A binder for this bacterial 2Fe-2S iron-sulfur cluster-binding protein faces a chemically mixed surface. Helix, strands and loops bring charged groups close to nonpolar ones, so the problem is to cover greasy patches without stripping water from a charge and leaving it unpaired. The binder here is a 124-residue nanobody.

Target sequence: MAGDREFEVELARSGVTLRVPARTSILDVVESAGLADLGSCYQGTCGSCETKLLAGSPDHRDSVLSADERAAGASMMLCVSRCASPRLVLDL

Starting nanobody: QVQLVESGGGLVQAGGSLRLSCAASRRTLIIVAMAWFRQAPGKEREFVAKIYSHNGRTTYGDSVKGRFTISRDKGKNTVYLQMDSLKPEDTAVYYCAAEALEGLYTDYDYEEYWGQGTQVTVSS

The predicted pose of the binder on its target:
């Protein structure tokens, strides 16, 4: 959305690094590259795109995780959530 | 690299229809999405419509929702913008854009490609 910035995502299991543009979700980028097939609602409400976060600071925008889960930063919803650090490392 | 060529622009009366097309070439790129933007004189460029290559999902700008339809052909090399119920405020240069991942092996960068634009003029 407005004010969103691009960032990098490293997919630790695939060994791939992707740049996520400001106007496109992590999920759409990763799925376009053929490295995941997680999407269902694309709205941050169903939980199907939840992915373990190995490094970096998420910008949580979902309606699934509790406040404690968001603070722990152990996972994030790739369809809507973004990055507050320059880079994320995901367990994909 | 991707070359984008728009066509289909022109002059049309209010209430009429036009169909824009944008042909894209591909090399070793992963096309994430193709989109239409527009810019009227003295205004900032405005998002119109977007279609995602991997699943065909579409999104629209609020000002065109319900009137414009983005689509793609077989093979996904050409995208279209069907513009119905046109209004004078739709007058603008319409730009095709492509969002792509470029890279080798394990490192992909985002690239944004733009066409030259095609003029759409809607007379009252």
């Amino acid at each position: 959305m407005a004010g969103d910035r691009e960032f990098e995502v490293e997919l630790a299991r695939s060994g791939v690094t992707l740049r996520v543009p400001a106007r496109t979700s992590i999920l759409d980028v990763v799925e376009s590259a053929g490295l995941a097939d997680l999407g269902s609602c694309y709205q941050g409400t169903c939980g199907s795109c939840e992915t373990k976060l190995l490094a970096g600071s998420p910008d949580h925008r979902d309606s699934v995780l509790s406040a404690d889960e968001r603070a722990a930063g152990a996972s994030m919803m790739l369809c809507v959530s973004r990055c507050a650090s320059p880079r994320l490392v995901l367990d994909l | 690299q991707v070359q984008l060529v728009e066509s289909g622009g022109g002059l049309v009366q209010a209430g009429g229809s036009l169909r824009l097309s944008c042909a894209a070439s591909r090399r070793t790129l992963i096309i994430v999405a193709m989109a239409w933007f527009r810019q009227a004189p003295g205004k900032e460029r405005e998002f119109v419509a977007k279609i995602y290559s991997h699943n065909g999902r579409t999104t629209y700008g609020d000002s065109v929702k319900g009137r414009f339809t983005i689509s793609r052909d077989k093979g996904k090399n050409t995208v279209y913008l069907q513009m119905d119920s046109l209004k004078p405020e739709d007058t603008a240069v319409y730009y095709c854009a492509a969002e792509a991942l470029e890279g080798l092996y394990t490192d992909y960068d985002y690239e944004e490609y733009w066409g030259q634009g095609t003029q759409v003029t809607v007379s009252s």

All structures and outcomes below are computed, and none has been measured. Residues are numbered sequentially along each chain, not by an antibody scheme. Each round makes one substitution in the current lead, the best design so far. At first this is the starting nanobody, which has no reliable modelled position on the target.

## Round 1: Thr106Gly

Thr106Gly, in CDR3, leaves computed binding about unchanged. Glycine removes the side chain and loosens the backbone, but neither version docks convincingly, so there are no contacts to compare. Thr106 stays.

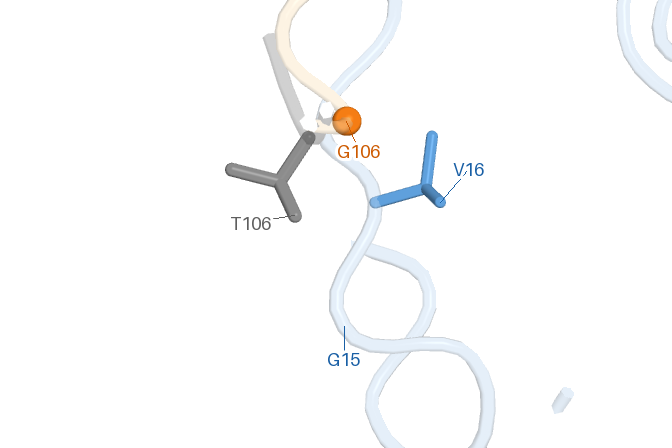
Thr106Gly beside target Gly15 and Val16, with the old side chain in gray, the new residue in orange and the target's residues in blue. Here and below, any dashes link polar atoms that lie close in one sampled model; only those that persist from model to model count as bonds in the text.

## Round 2: Arg57His

With Arg57His in CDR2, the nanobody is predicted to bind worse. A long, positive side chain becomes a shorter, mostly neutral ring. Placement remains uncertain, so no particular contact can be blamed, and arginine is kept.

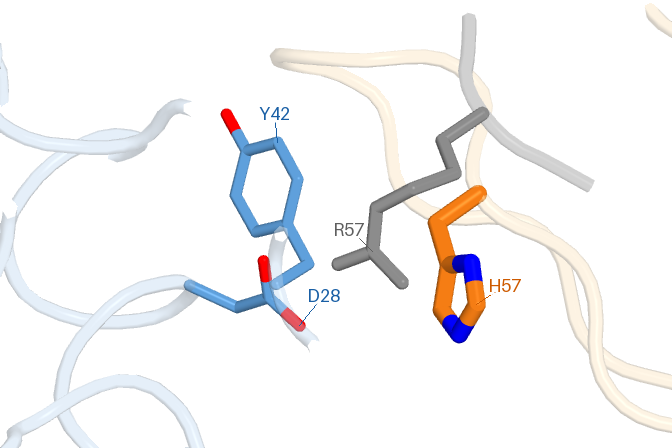
Arg57His with target Asp28 and Tyr42.

## Round 3: Tyr52Leu

Predicted affinity is lower after Tyr52Leu, also in CDR2. Leucine gives up both the aromatic ring and the hydroxyl, and without a dependable complex we cannot tell which matters. Tyr52 remains.

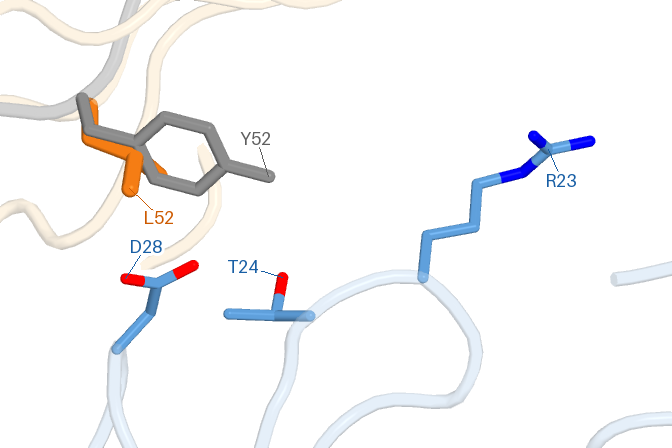
Tyr52Leu with target Arg23, Thr24 and Asp28.

## Round 4: Val32Thr

The CDR1 substitution Val32Thr scores below the current lead and is dropped. Threonine has valine's shape with a hydroxyl replacing one methyl, which suggests that polarity is unwelcome, though neither model settles on the target.

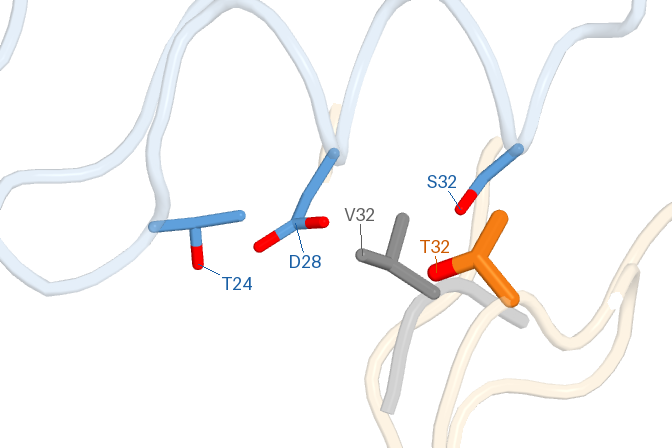
Binder Val32Thr with target Thr24, Asp28 and Ser32.

## Round 5: Glu99Leu

Computed binding goes up with Glu99Leu in CDR3. The nanobody now takes a defined position, with Leu99 resting against target Pro21 and Thr24. A proline ring and a threonine methyl offer nonpolar surface, which leucine can probably cover without the cost of burying glutamate's charge. This design becomes the current lead.

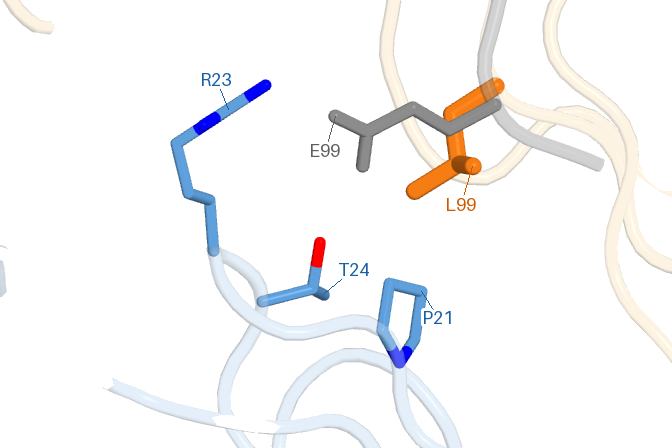
Glu99Leu with target Pro21, Arg23 and Thr24.

## Round 6: Asp107Tyr

Asp107Tyr, further along CDR3, is predicted to bind better. Aspartate only grazes target Thr17, whereas tyrosine lies against it and hydrogen-bonds to target Glu8. The binder's Tyr108 also gains contact with target Ala33. Added packing and the removal of a negative charge near Glu8 may both help, and Tyr107 is carried forward.

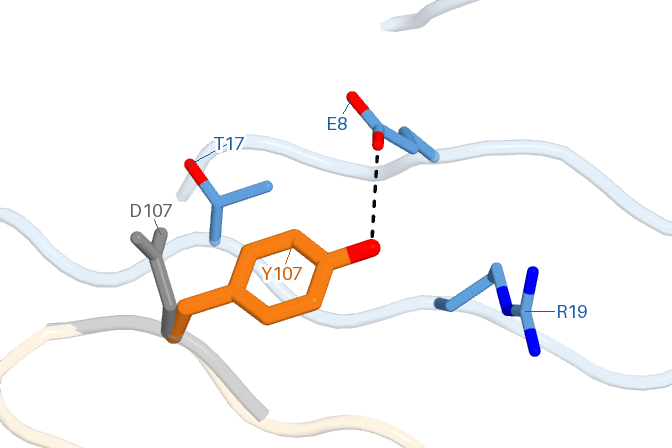
Asp107Tyr with target Glu8, Thr17 and Arg19.

## Round 7: Arg57Tyr

Predicted affinity is far lower with Arg57Tyr. In the current lead, Arg57 forms a salt bridge with target Asp28 and leans on target Tyr42. With tyrosine, the complex loses its defined arrangement. The missing charge is a likely cause, which would also fit the earlier histidine result. Arg57 stays.

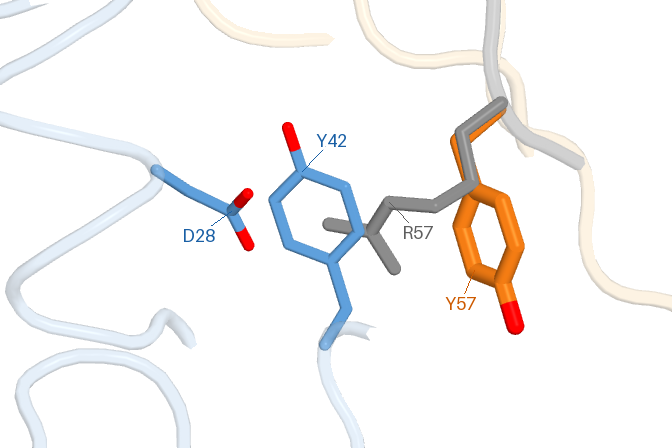
Arg57Tyr with target Asp28 and Tyr42.

## Round 8: Leu101Phe

Leu101Phe in CDR3 scores below the current lead. Leucine touches Val29 and Ala33 on the target helix, while phenylalanine keeps only Val29, although the binder's Tyr107 picks up target Arg19. A flat, rigid ring seems to fit this spot less well, so leucine is retained.

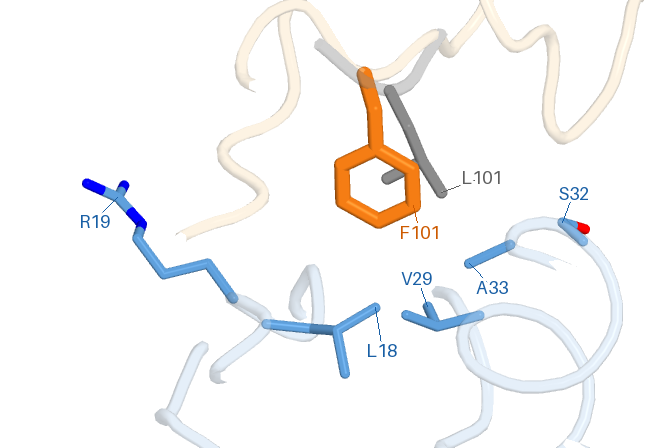
Leu101Phe with target Leu18, Arg19, Val29, Ser32 and Ala33.

## Round 9: Val32Thr

When Val32Thr is made in the current lead, computed binding goes down sharply. The binder's Val32 sits against the target's Ser32, and with threonine there is no longer a trustworthy complex. As in round 4, a hydroxyl appears to be a poor replacement for a methyl, perhaps because it sheds water without finding a partner. Valine is kept.

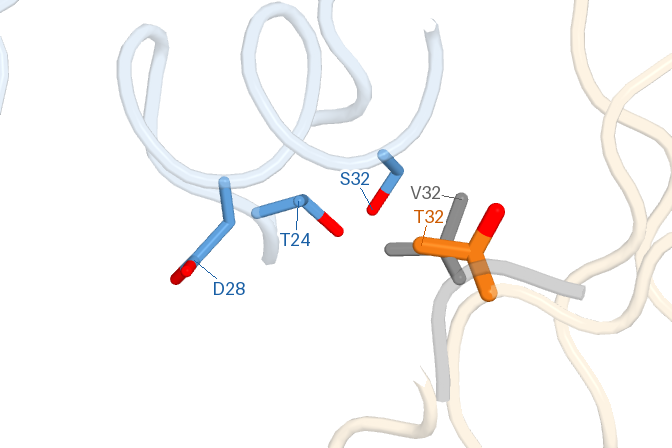
Binder Val32Thr shown with Thr24, Asp28 and Ser32 of the target.

## Round 10: Tyr107Phe

Tyr107Phe leaves predicted affinity essentially level, so the current lead stands. Phenylalanine cannot hydrogen-bond to target Glu8, but it still covers Thr17 and adds packing on Arg19. Binder Tyr108 meanwhile loses target Ala33. The ring therefore seems to matter more than its hydroxyl, or the new packing offsets the losses.

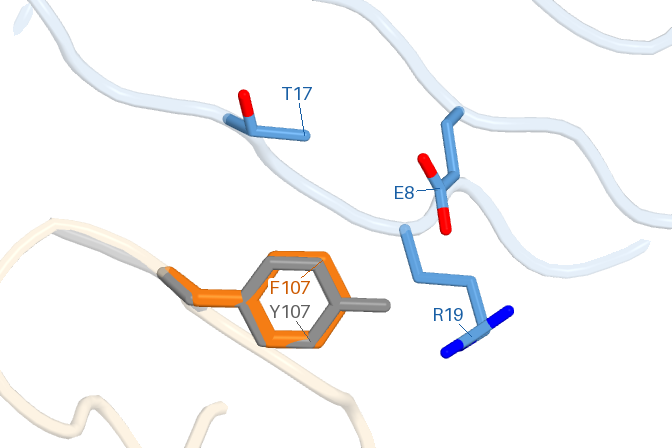
Tyr107Phe with target Glu8, Thr17 and Arg19.

## Round 11: Arg57Val

The Arg57Val variant is predicted to bind far worse and is discarded. Valine is too short and nonpolar to reproduce arginine's contacts with target Asp28 and Tyr42, and the docking becomes uncertain. Histidine, tyrosine and valine all fall short, pointing to a need for reach combined with positive charge.

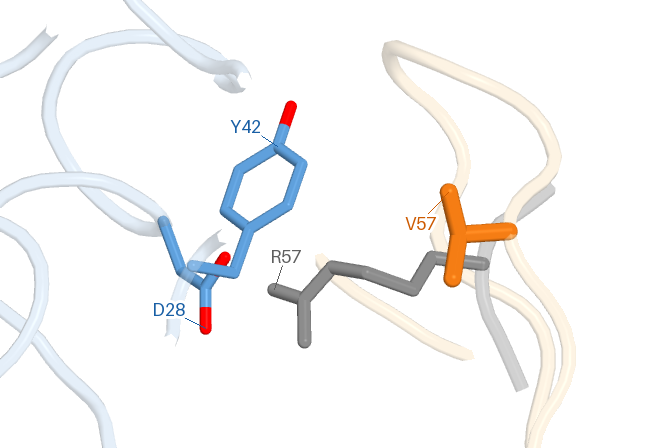
Arg57Val with target Asp28 and Tyr42.

## Round 12: Tyr108Phe

Computed binding goes down with Tyr108Phe in CDR3. Both residues pack against target Val16 and Leu18 and make backbone hydrogen bonds with Thr17 and Arg19, but phenylalanine misses Ala33. Binder Thr106 gains contact with target Gly15, and Tyr107 a hydrogen bond to Arg19. Tyrosine's extra reach may help, though round 10 lost Ala33 without penalty, so the explanation is incomplete. Tyr108 stays.

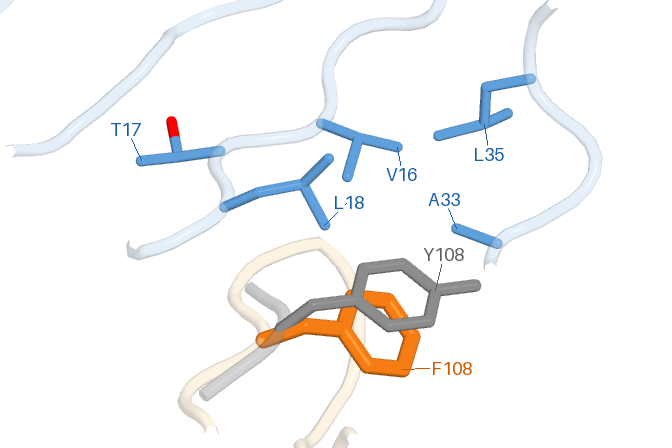
Tyr108Phe with target Val16, Thr17, Leu18, Ala33 and Leu35.

## Round 13: Leu99Phe

Leu99Phe scores far below the current lead. The ring abandons leucine's contacts with target Pro21 and Thr24 and merely brushes Arg23. Binder Tyr108 loses target Ala33, while Tyr107 gains a hydrogen bond to Arg19. Nonpolar character alone appears insufficient, since phenylalanine is probably too bulky here. Leu99 remains.

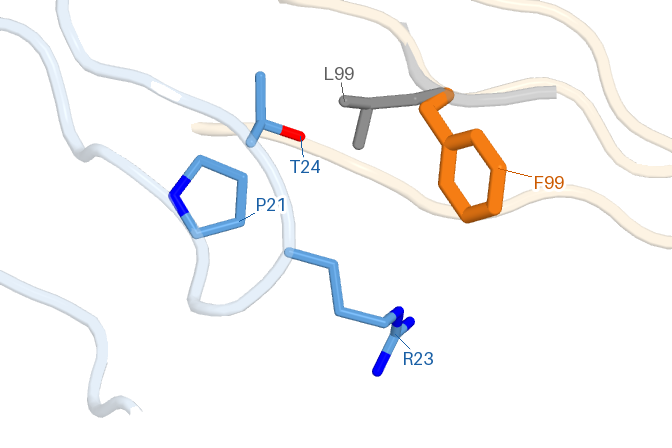
Leu99Phe with target Pro21, Arg23 and Thr24.

## Round 14: Leu99Asn

With Leu99Asn, predicted affinity is much lower. Asparagine is close to leucine in size, yet its polar amide makes no lasting contact with the target, and binder Tyr108 again loses Ala33. Together with glutamate and phenylalanine, this suggests that position 99 needs both moderate size and a nonpolar surface. Leucine is kept.

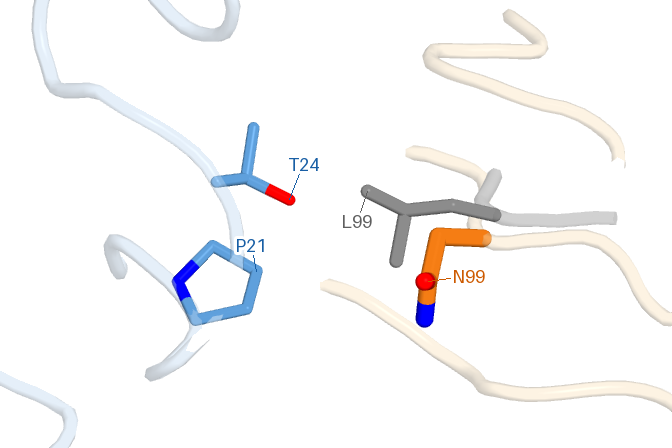
Leu99Asn with target Pro21 and Thr24.

## Round 15: Gly103Glu

Gly103Glu in CDR3 is predicted to bind better and becomes the current lead. Neither residue touches the target consistently, so direct contacts do not explain the gain. Elsewhere, binder Thr106 now packs against target Val16, and Tyr108 reaches Leu35. Replacing a flexible glycine may steady the loop in a favorable shape.

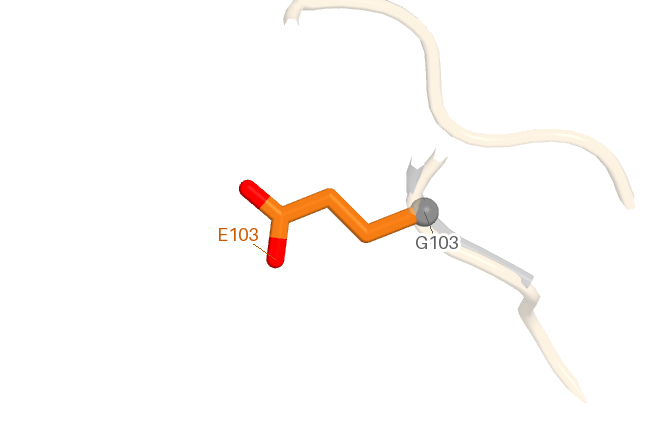
Gly103Glu, with no target residue near enough to be drawn.

## Round 16: Tyr110Met

Computed binding goes down steeply with Tyr110Met in CDR3. Tyrosine hydrogen-bonds to target Glu6 and lies across Arg19, Val20 and Pro21. Methionine keeps Pro21 and adds Val29 and a backbone hydrogen bond to Arg19, but binder Ile30 and Leu101 lose their contacts with target Ser32 and Val29, respectively. The broad, polar-tipped ring may help seat the whole interface, and it is retained.

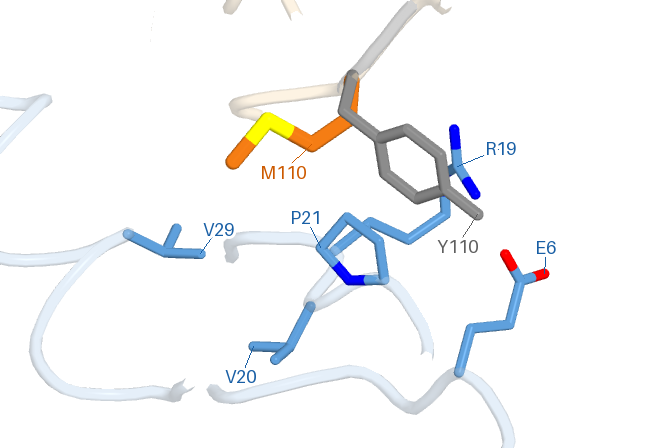
Tyr110Met with target Glu6, Arg19, Val20, Pro21 and Val29.

## Round 17: His54Arg

His54Arg in CDR2 scores about level with the current lead, which stands. Histidine nestles against target Asp28, Glu31 and Ser32, hydrogen-bonding to the last two. Arginine keeps the Glu31 packing, forms salt bridges with Glu31 and Asp37, and hydrogen-bonds to Tyr42, while binder Tyr52 gains a hydrogen bond to Asp28. These new interactions apparently just balance the snug fit given up.

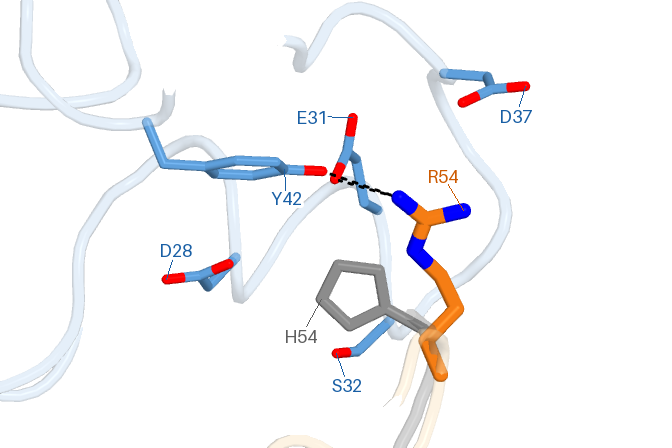
His54Arg with target Asp28, Glu31, Ser32, Asp37 and Tyr42.

## Round 18: Tyr108Asn

Tyr108Asn is predicted to bind much worse. The backbone hydrogen bonds to target Thr17 and Arg19 survive, but of the patch formed by Val16, Leu18, Ala33 and Leu35, asparagine touches only Leu18. Binder Thr106 loses Val16 too, although His54 gains a hydrogen bond to Asp28. Backbone pairing seems insufficient without a large side chain covering the patch, so Tyr108 stays.

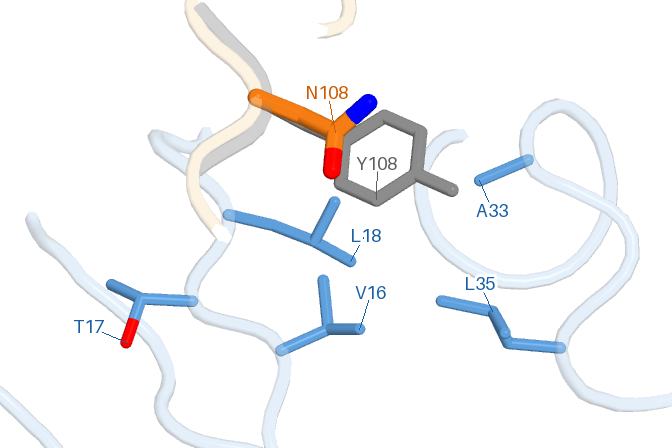
Tyr108Asn with target Val16, Thr17, Leu18, Ala33 and Leu35.

## Round 19: Tyr107Asp

Predicted affinity is lower when Tyr107Asp restores the original residue. The hydrogen bond to target Glu8 disappears, and contact with Thr17 dwindles to a graze. Because phenylalanine is tolerated, lost ring packing or the returning negative charge is the likelier cause. Tyrosine is kept.

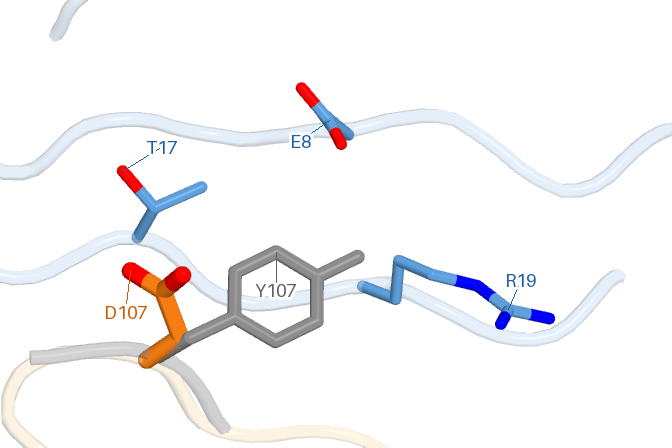
Tyr107Asp with target Glu8, Thr17 and Arg19.

## What the predictions favor

The best design is the lead from round 15, carrying Glu99Leu, Gly103Glu and Asp107Tyr. It is predicted to bind far better than the starting nanobody, through a confidently modelled interface.

Final nanobody: QVQLVESGGGLVQAGGSLRLSCAASRRTLIIVAMAWFRQAPGKEREFVAKIYSHNGRTTYGDSVKGRFTISRDKGKNTVYLQMDSLKPEDTAVYYCAALALEELYTYYDYEEYWGQGTQVTVSS

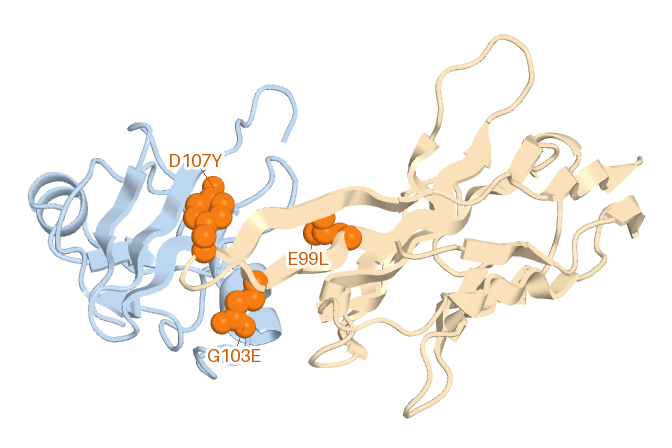
The final complex, with the target in pale blue, the binder in pale orange and the side chains that differ from the start as orange spheres.

The predictions favor a CDR3 that pairs its backbone with the target strand at Thr17 and Arg19, with binder Asp109 adding a salt bridge to Arg19. Tyrosine is preferred at 108 to cover the nonpolar patch, and at 110 to span target Arg19 to Pro21 and reach Glu6. Position 107 takes either tyrosine or phenylalanine. Leucine suits 99, against target Pro21 and Thr24, and 101, against Val29. Glutamate outperforms glycine at 103, apparently indirectly.

Along the target helix, the models favor valine at binder position 32 and Arg57 paired with target Asp28. Histidine or arginine serves at 54, near target Glu31. Binder Tyr52, against Asp28, is best left in place, while Ile30 and Asn55, which meet target Ser32 and Tyr42, are untested.

The changes to avoid are polar side chains at binder positions 32 and 99, phenylalanine in place of either leucine, anything smaller than tyrosine at 108 or 110, aspartate at 107, and loss of the positive charge at 57.